An antibody approaching this site on the UPF0225 protein Rmet_0111, from Cupriavidus metallidurans, faces two kinds of chemistry side by side. A loop rich in proline and aspartate lies next to strands bearing aromatic and aliphatic side chains, so the binder must cover hydrophobic surface while compensating polar groups for the water they lose.

The target sequence is: MTNKGRAGTGPAPCPCGNGAYDTCCGRFHRGEASPPTAEALMRSRYSAYVLGDVSWLRQTWHASTCPPDLSADPGTNWLGLTVKSHAQQDATHATVEFVARYKVGGRAHRLHELSRFVFESREPGEASRWLYVDGDLREPA

The starting antibody Fv is: VH: QVQLVQSGAEVKKPGASVKVSCKASGYNFTVRKIHWVRQAPGQGLEWMGYISPYLEEEKYNEKFKGKATMTSDTSASTAYMELSSLRSDDTAVYYCARVDDKYAAFAYWGQGTTVTVSS VL: DIVMTQSPSTLSASVGDRVTITCKASQSVKNNLAWYQQKPGKAPKLLISDASTLQSGVPSRFSGSGSGTEFTLTISSLQPDDFATYFCQQYLETPLTFGQGTKLEIK

The two are predicted to dock like this:
Amino acid sequence: MTNKGRAGTGPAPCPCGNGAYDTCCGRFHRGEASPPTAEALMRSRYSAYVLGDVSWLRQTWHASTCPPDLSADPGTNWLGLTVKSHAQQDATHATVEFVARYKVGGRAHRLHELSRFVFESREPGEASRWLYVDGDLREPA
Amino acid sequence: QVQLVQSGAEVKKPGASVKVSCKASGYNFTVRKIHWVRQAPGQGLEWMGYISPYLEEEKYNEKFKGKATMTSDTSASTAYMELSSLRSDDTAVYYCARVDDKYAAFAYWGQGTTVTVSS
Amino acid sequence: DIVMTQSPSTLSASVGDRVTITCKASQSVKNNLAWYQQKPGKAPKLLISDASTLQSGVPSRFSGSGSGTEFTLTISSLQPDDFATYFCQQYLETPLTFGQGTKLEIK
């Protein structure tokens, strides 16, 4: 008897909030497609944080800014993602503004970032893809 | 130039607590972990854990869980490590450190903070 | 935990000597190995990352070799500034661990 989930439940929701995981961020995580926009990439990276998928985070991080000691930290309980804006400045540059809510040690936190993305190959000889570069953290006024 | 500047030496009695600071400059503080390393007199180096300022996440060496508390203040570009219930064997130099830009080896170190616990 | 064991604990040598310090890991750390130099009262200084990659500003007389479980730091022609304590460190997995140190003394 295979355990495929409970009867009457639908497909697992995507952590990013955009439908079912398997047809949303899951297809990117499994390598079946590349995120077609910076927003799709950002949503897939949020889902990777929720799932502890450090490999996806590293491979989608621009090599010049990727922390070499990147790790999964299992104490974080993610509560949701809100995308506030997405702007593509040209064919290879985009920004995404988002708010992510989470808890660490039972205390609620809010990550508000204006994130920068570029469309380029991560390593010489690789196909171009959207990559996260860095971002500005926004704090309440 | 990346710099890590630590708070000054501390002398404490057993049972007290101490909070060591590590102020960072020359890079984006929020995107890099700050690690803590201790060195007891005449001894080697011992990794204690890290704080990741981006999400305020920490990881401890099991040996120091309950002893050390690592926090950060992004607005001050400063990491903290508090040691509680100090004992004489907590006497050591405490370093903060950050990894190299490319490799996860410690390229940047604070100058060290000597904590002396004496009865 | 991955145990890092250095040998020798103390090494006496003269200026101009070729010296070798070894570091053994209790299990493979692949190339996730660093070497540090420490002088009395100072923080450690990173010499080598990735087992063999020399850090910027470190003299070329320093070199690292090895992979997996056995690593070597070599100083090809010892200089007065090189008398210090040397540590290896693995960064494959937490807890991050250091060798116990090798004190290099003037003969």
């Amino acid at each position: 008897m295979t355990n495929k989930g409970r009867a009457g439940t639908g497909p697992a929701p995507c952590p990013c909030g955009n439908g079912a995981y398997d047809t949303c961020c899951g297809r990117f995580h499994r390598g079946e497609a590349s995120p077609p926009t910076a927003e799709a990439l950002m949503r897939s990276r949020y889902s990777a944080y929720v799932l502890g998928d450090v490999s996806w985070l590293r491979q989608t991080w621009h090599a010049s800014t990727c922390p070499p000691d990147l790790s999964a930290d299992p104490g974080t309980n993610w509560l949701g993602l809100t995308v506030k804006s997405h702007a593509q400045q040209d064919a290879t540059h985009a920004t995404v503004e988002f708010v992510a809510r989470y808890k660490v040690g039972g205390r609620a936190h809010r990550l508000h970032e204006l994130s920068r993305f570029v469309f380029e190959s991560r390593e010489p000889g690789e196909a171009s893809r959207w990559l996260y570069v860095d971002g500005d953290l926004r704090e309440p006024a | 130039q990346v710099q890590l500047v630590q708070s000054g030496a501390e002398v404490k009695k057993p049972g007290a607590s101490v909070k060591v600071s590590c102020k960072a400059s020359g890079y984006n503080f929020t995107v890099r972990k700050i690690h803590w390393v201790r060195q007891a007199p005449g001894q080697g180096l011992e990794w204690m854990g890290y704080i990741s300022p981006y999400l305020e996440e920490e990881k401890y060496n099991e040996k120091f869980k309950g002893k050390a508390t690592m926090t950060s203040d992004t607005s001050a570009s400063t990491a903290y490590m508090e040691l509680s219930s100090l004992r004489s064997d907590d006497t050591a130099v405490y370093y903060c450190a950050r990894v190299d830009d490319k490799y996860a080896a410690f390229a940047y170190w604070g100058q060290g903070t000597t904590v002396t616990v004496s009865s | 935990d991955i145990v890092m064991t250095q040998s020798p604990s103390t090494l006496s040598a003269s200026v101009g000597d070729r010296v070798t310090i070894t570091c053994k890991a209790s299990q493979s750390v692949k190339n996730n190995l660093a070497w540090y130099q420490q002088k009395p009262g100072k923080a450690p200084k990173l010499l080598i990352s990735d087992a063999s990659t020399l850090q910027s500003g470190v003299p070329s007389r320093f070199s690292g070799s090895g992979s997996g479980t056995e690593f070597t730091l070599t100083i090809s022609s010892l200089q007065p500034d090189d008398f210090a304590t040397y540590f290896c460190q693995q960064y494959l997995e937490t807890p991050l661990t250091f060798g116990q140190g090798t004190k290099l003394e003037i003969k």

All structures and outcomes described here are model predictions, and none comes from an experiment. Residues are numbered sequentially along each chain, without an antibody numbering scheme.

The first mutant, heavy-chain K33S/L55V/E57T, is predicted to be severely damaging. In the starting design, heavy-chain Lys33 hydrogen-bonds to the target's Asp69 backbone and Ser71. Heavy-chain Leu55 rests against target Trp78 and Tyr102, and heavy-chain Glu57 hydrogen-bonds to target Thr76. Shortening all three may remove too much support, but the mutant cannot be placed reliably, so its contacts cannot assign the blame. The starting design stays.

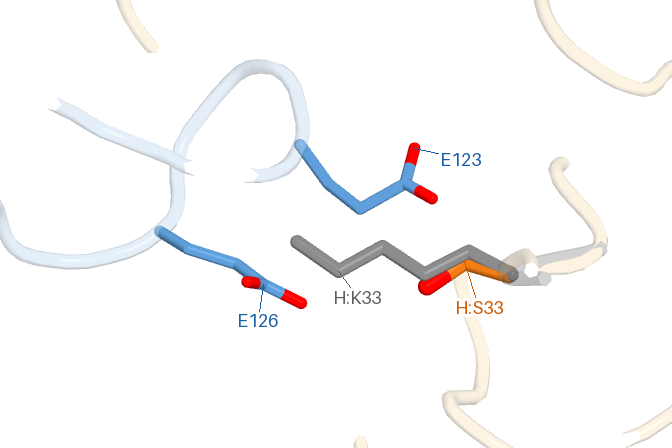
Heavy-chain K33S near target Glu123 and Glu126, with the old binder laid onto the new pose, the old side chain gray, the new one orange and target residues blue. Throughout, dashed lines are the polar contacts of just the one model drawn; the text counts only contacts that most of the models share.

Heavy-chain S52N/E56L/D100S outperforms the starting design in silico. Heavy-chain Leu56 lies against target His109, as the glutamate did. Position 52 has no stable contact before or after, and position 100 only grazes target Pro68. Elsewhere, heavy-chain Arg32 gains a hydrogen bond to the target's Thr65 backbone. Shedding two carboxylates plausibly suits an acidic site, though no single substitution can take the credit. All three are carried forward.

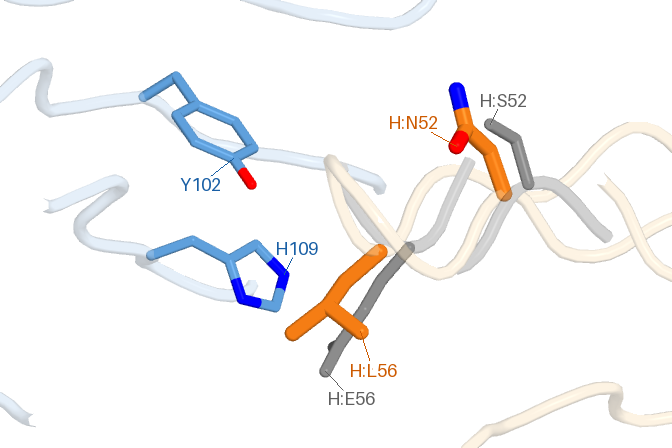
Heavy-chain E56L and S52N, with target Tyr102 and His109.

Heavy-chain Y103T is predicted to be tolerated, ranking alongside the best design so far. Both side chains just brush target Pro68. Some contacts elsewhere disappear without evident cost, including the hydrogen bond from heavy-chain Lys33 to target Ser71. The substitution is not kept.

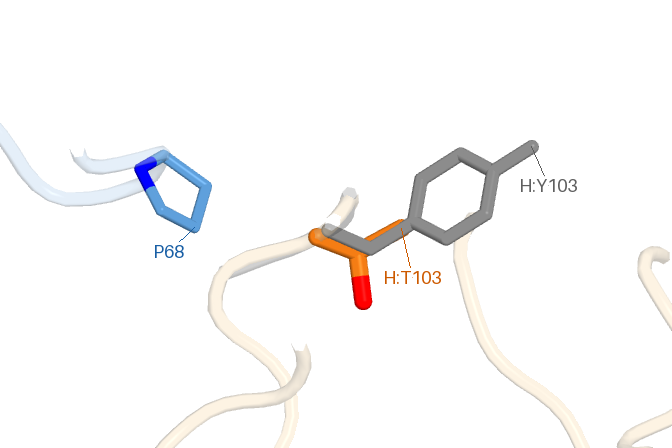
Heavy-chain Y103T beside target Pro68.

With heavy-chain K33Y/Y103F, the modelled interaction is essentially unchanged, and neither substitution is retained. Heavy-chain Tyr33 trades the lysine's hydrogen bonds for one to the target's Ser71 backbone, and lies along target Asp69 and Leu70. The ring seems to offer a comparable way of holding the loop. Heavy-chain Phe103 remains peripheral.

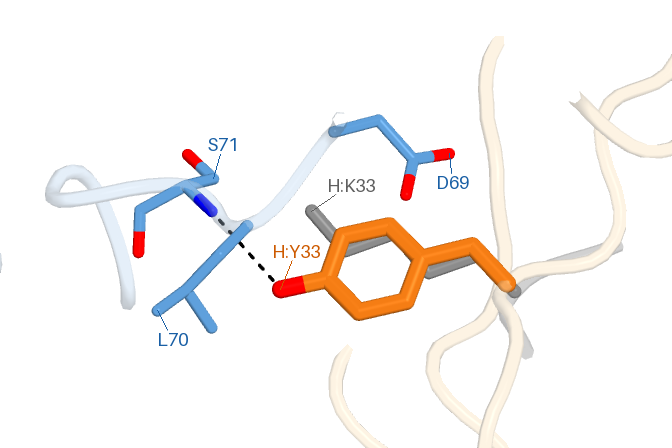
Heavy-chain K33Y, with target Asp69, Leu70 and Ser71.

Heavy-chain Y103S alone is predicted to be harmless, without displacing the best design so far. Serine skims target Pro68 as tyrosine did, suggesting that the ring contributes little. At target Asp69, a salt bridge from heavy-chain Lys33 appears while a hydrogen bond from heavy-chain His35 goes.

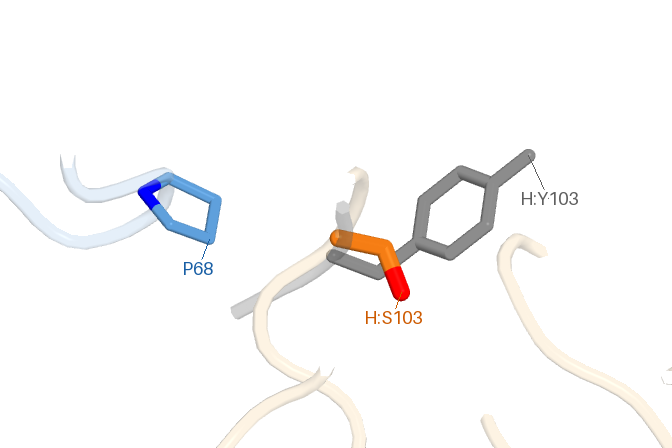
Heavy-chain Y103S beside target Pro68.

Heavy-chain T30I/Y103M is disfavored by the calculation and dropped. Heavy-chain Ile30 meets target Leu137 as threonine did, and the methionine hardly reaches target Pro68. Heavy-chain Leu55 loses contact with target Tyr49, and heavy-chain Glu58 loses its salt bridge to target Arg107. The tolerance of position 103 makes T30I the likelier cause, but its own contacts do not show why.

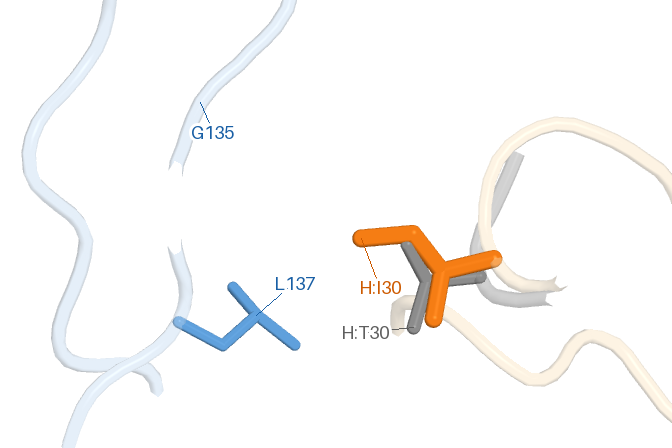
Heavy-chain T30I, with target Gly135 and Leu137.

Heavy-chain E58Q/V99E/A104Y underperforms by a wide margin in silico and is discarded. In the best design so far, heavy-chain Val99 and Ala104 sit against target Pro68 and Asp69, while heavy-chain Glu58 pairs with target Arg107. A carboxylate beside an aspartate could repel, and a tyrosine could crowd the loop. Both remain conjecture, because the mutant has no dependable predicted placement.

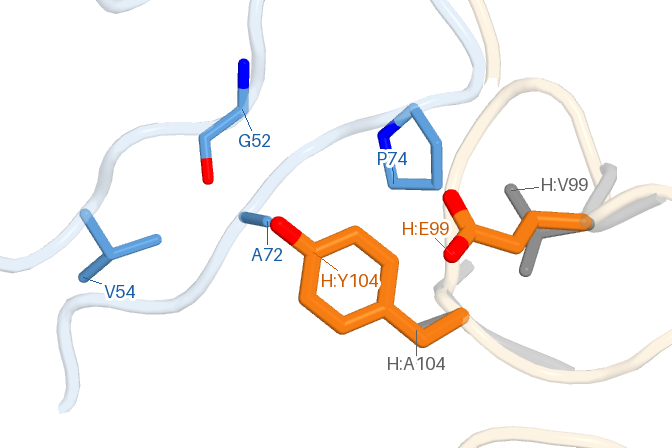
Heavy-chain A104Y and V99E, with the old binder laid onto the new pose and target Gly52, Val54, Ala72 and Pro74 drawn.

The calculation is indifferent to heavy-chain L55W/Y103M, which is set aside. Tryptophan keeps the leucine's contacts with target Tyr49, Trp78 and Tyr102 and also reaches target Ala100 and Leu111, while the methionine stays marginal. The patch apparently has room for a larger hydrophobe, although lost hydrogen bonds to target Thr65 and Thr76 may offset the extra packing.

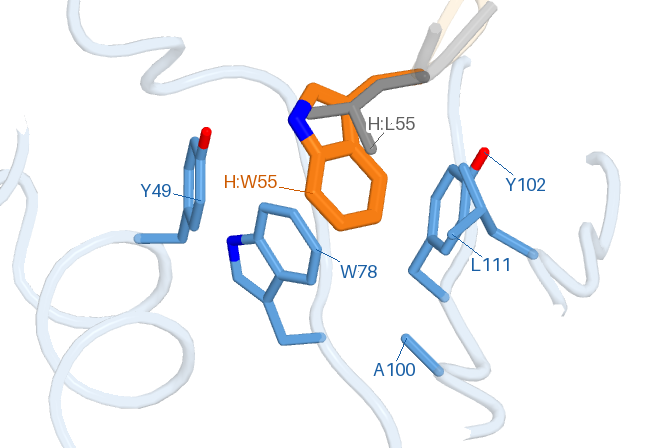
Heavy-chain L55W among target Tyr49, Trp78, Ala100, Tyr102 and Leu111.

With heavy-chain K33N, the modelled interaction gets weaker, so lysine stays. Asparagine hydrogen-bonds to target Asp69 but no longer to target Ser71. The backbone hydrogen bond from heavy-chain Leu55 to target Tyr102 and the salt bridge to target Arg107 also go. Earlier mutants lose the Ser71 bond without penalty, so the problem may be broader: asparagine lacks the reach along the loop that lysine and tyrosine share.

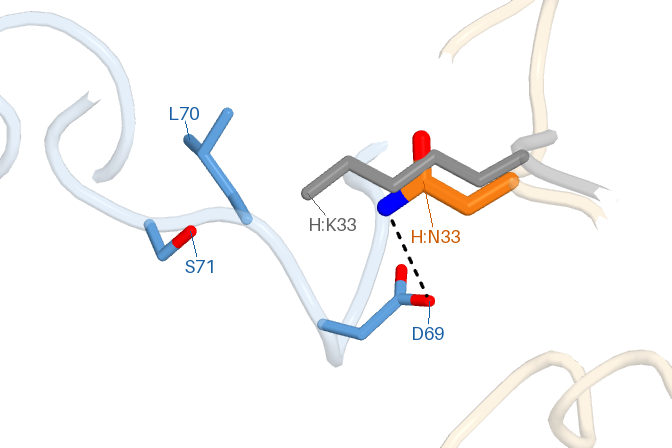
Heavy-chain K33N, with target Asp69, Leu70 and Ser71.

Heavy-chain E58D is predicted to be neutral and is not adopted. The shorter acid gives up the salt bridge to target Arg107 and makes only glancing contact with target Val104. That ion pair therefore seems to be worth little, as is common where water competes for the charges.

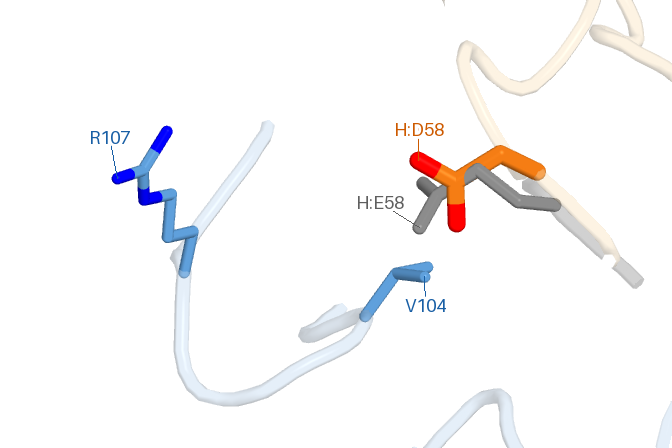
Heavy-chain E58D, with target Val104 and Arg107.

Heavy-chain L56F performs about as well in silico as the best design so far. Phenylalanine keeps the contact with target His109, adds target Val104, and hydrogen-bonds through its backbone to target Tyr102. Heavy-chain Leu55 loses its own bond to that tyrosine, so this looks more like an exchange of contacts than a gain. Leucine remains.

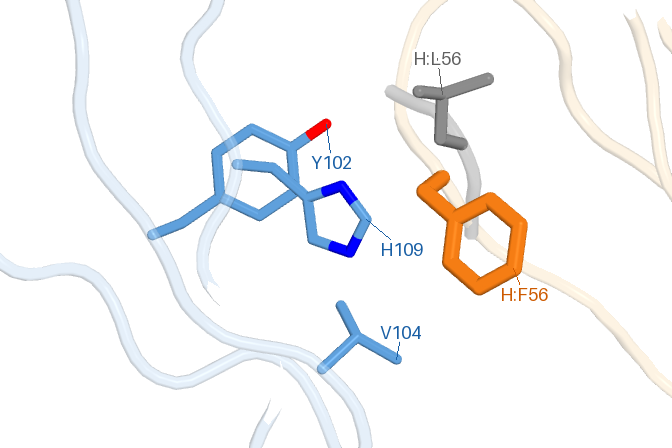
Heavy-chain L56F, with target Tyr102, Val104 and His109.

Heavy-chain E57T/Y103S is predicted to be advantageous, and both substitutions are carried forward. Heavy-chain Glu57 hydrogen-bonds to target Thr76 but holds its negative charge close to target Asp73. Threonine instead hydrogen-bonds to that aspartate and touches target Val104, and heavy-chain Tyr50 and Asn52 now bond to the same aspartate. Heavy-chain Ser103 stays at the fringe. Because Y103S alone is neutral in the same background, E57T probably supplies the gain, by replacing a repulsion with a network of hydrogen bonds.

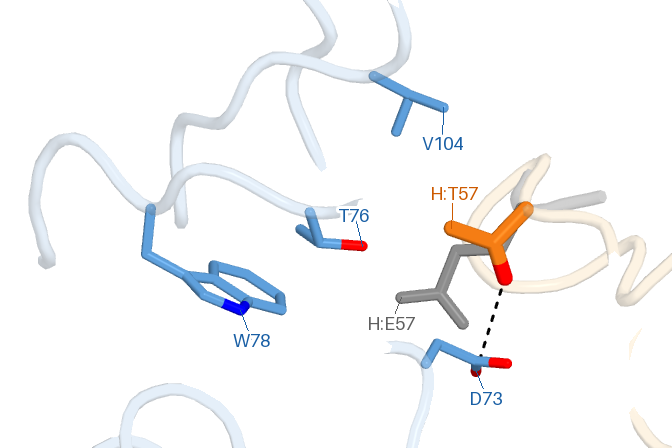
Heavy-chain E57T, with target Asp73, Thr76, Trp78 and Val104.

Heavy-chain R32G/K102M/A104I is strongly disfavored by the calculation and goes no further. Heavy-chain Arg32 runs lightly along the target from Thr65 to Pro68, whereas glycine only brushes target Pro67 and Asp69. Heavy-chain Ile104 keeps the alanine's contact with target Asp69 but loses target Pro68, which position 102 scarcely meets in either form. Added flexibility, added bulk and the loss of two positive charges could each contribute.

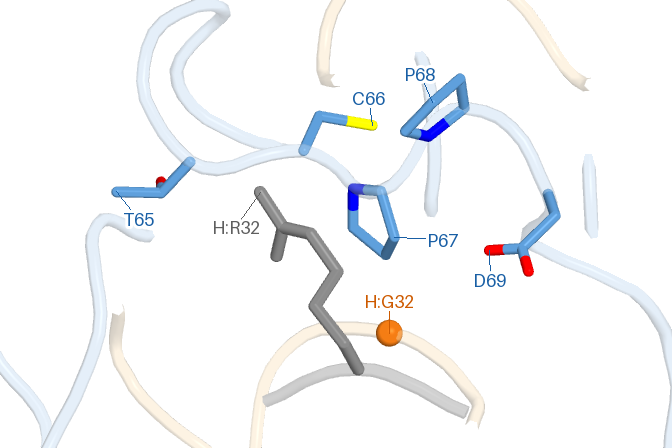
Heavy-chain R32G beside the target loop from Thr65 to Asp69.

Heavy-chain V31E/A104Y is predicted to be harmful and is rejected. Heavy-chain Val31 lightly touches target Pro67, while the glutamate brings its charge near target Asp134. Heavy-chain Tyr104, like isoleucine, retains target Asp69 but loses target Pro68. Every mutant that enlarges position 104 fares worse, which suggests limited room, although none changes it alone.

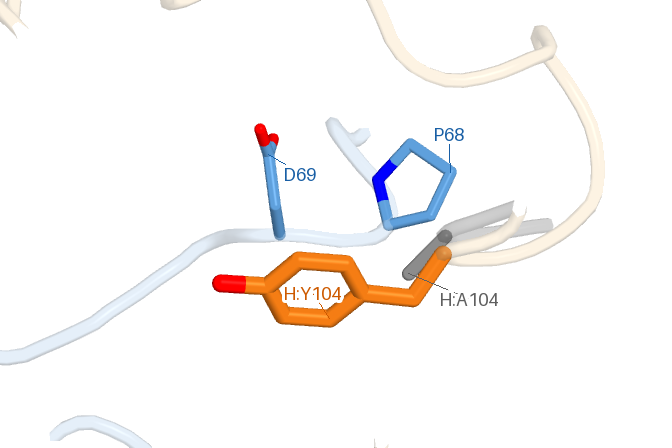
Heavy-chain A104Y, with target Pro68 and Asp69.

Heavy-chain E58A is slightly favored by the calculation and is kept. In this background the glutamate has no persistent target partner, and neither does alanine. Heavy-chain Tyr54 loses its contact with target Leu137. The contacts do not explain the small gain, though less negative charge near an acidic site may help.

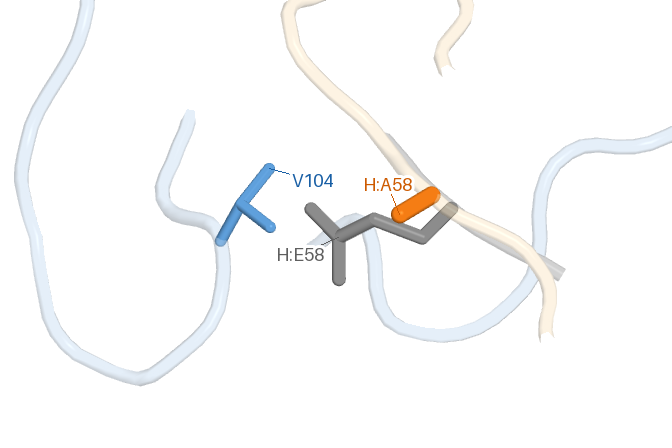
Heavy-chain E58A, with target Val104.

The best design overall carries heavy-chain S52N/E56L/E57T/E58A/D100S/Y103S. It far outperforms the starting design in silico, and its interface is predicted with confidence.

Its sequence is: VH: QVQLVQSGAEVKKPGASVKVSCKASGYNFTVRKIHWVRQAPGQGLEWMGYINPYLLTAKYNEKFKGKATMTSDTSASTAYMELSSLRSDDTAVYYCARVSDKSAAFAYWGQGTTVTVSS VL: DIVMTQSPSTLSASVGDRVTITCKASQSVKNNLAWYQQKPGKAPKLLISDASTLQSGVPSRFSGSGSGTEFTLTISSLQPDDFATYFCQQYLETPLTFGQGTKLEIK

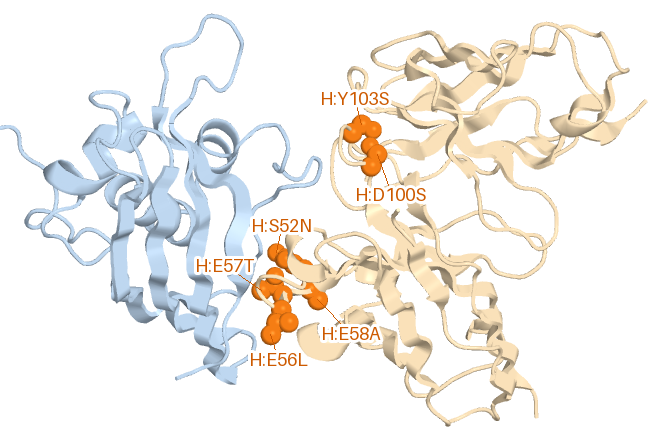
The whole final complex, with the target pale blue, the binder pale orange and side chains that differ from the start shown as orange spheres.

The predictions favor a heavy-chain surface that offers hydrogen-bond donors to the target's acidic loop. Heavy-chain Tyr50, Asn52 and Thr57 surround target Asp73, heavy-chain Lys33 and His35 hold target Asp69, and heavy-chain Arg32 reaches the target's Thr65 backbone. Heavy-chain position 33 appears to need a long side chain, with tyrosine an acceptable alternative. The compact, nonpolar heavy-chain Val99 and Ala104 fit against target Pro68 and Asp69.

Over the strands, the predictions favor mostly hydrophobic contact: heavy-chain Tyr54 on target Leu111, with a hydrogen bond to target Glu113, heavy-chain Leu55 on target Tyr49 and Trp78, and heavy-chain Leu56 on target His109. Aromatic replacements for these leucines bring no computed benefit. Heavy-chain Thr30 is best left against target Leu137, while heavy-chain position 103 accepts varied side chains and position 58 needs no salt bridge. The changes to avoid, on these predictions, are acids near the target's aspartates, a short side chain at heavy-chain position 33 and, probably, bulk at heavy-chain position 104.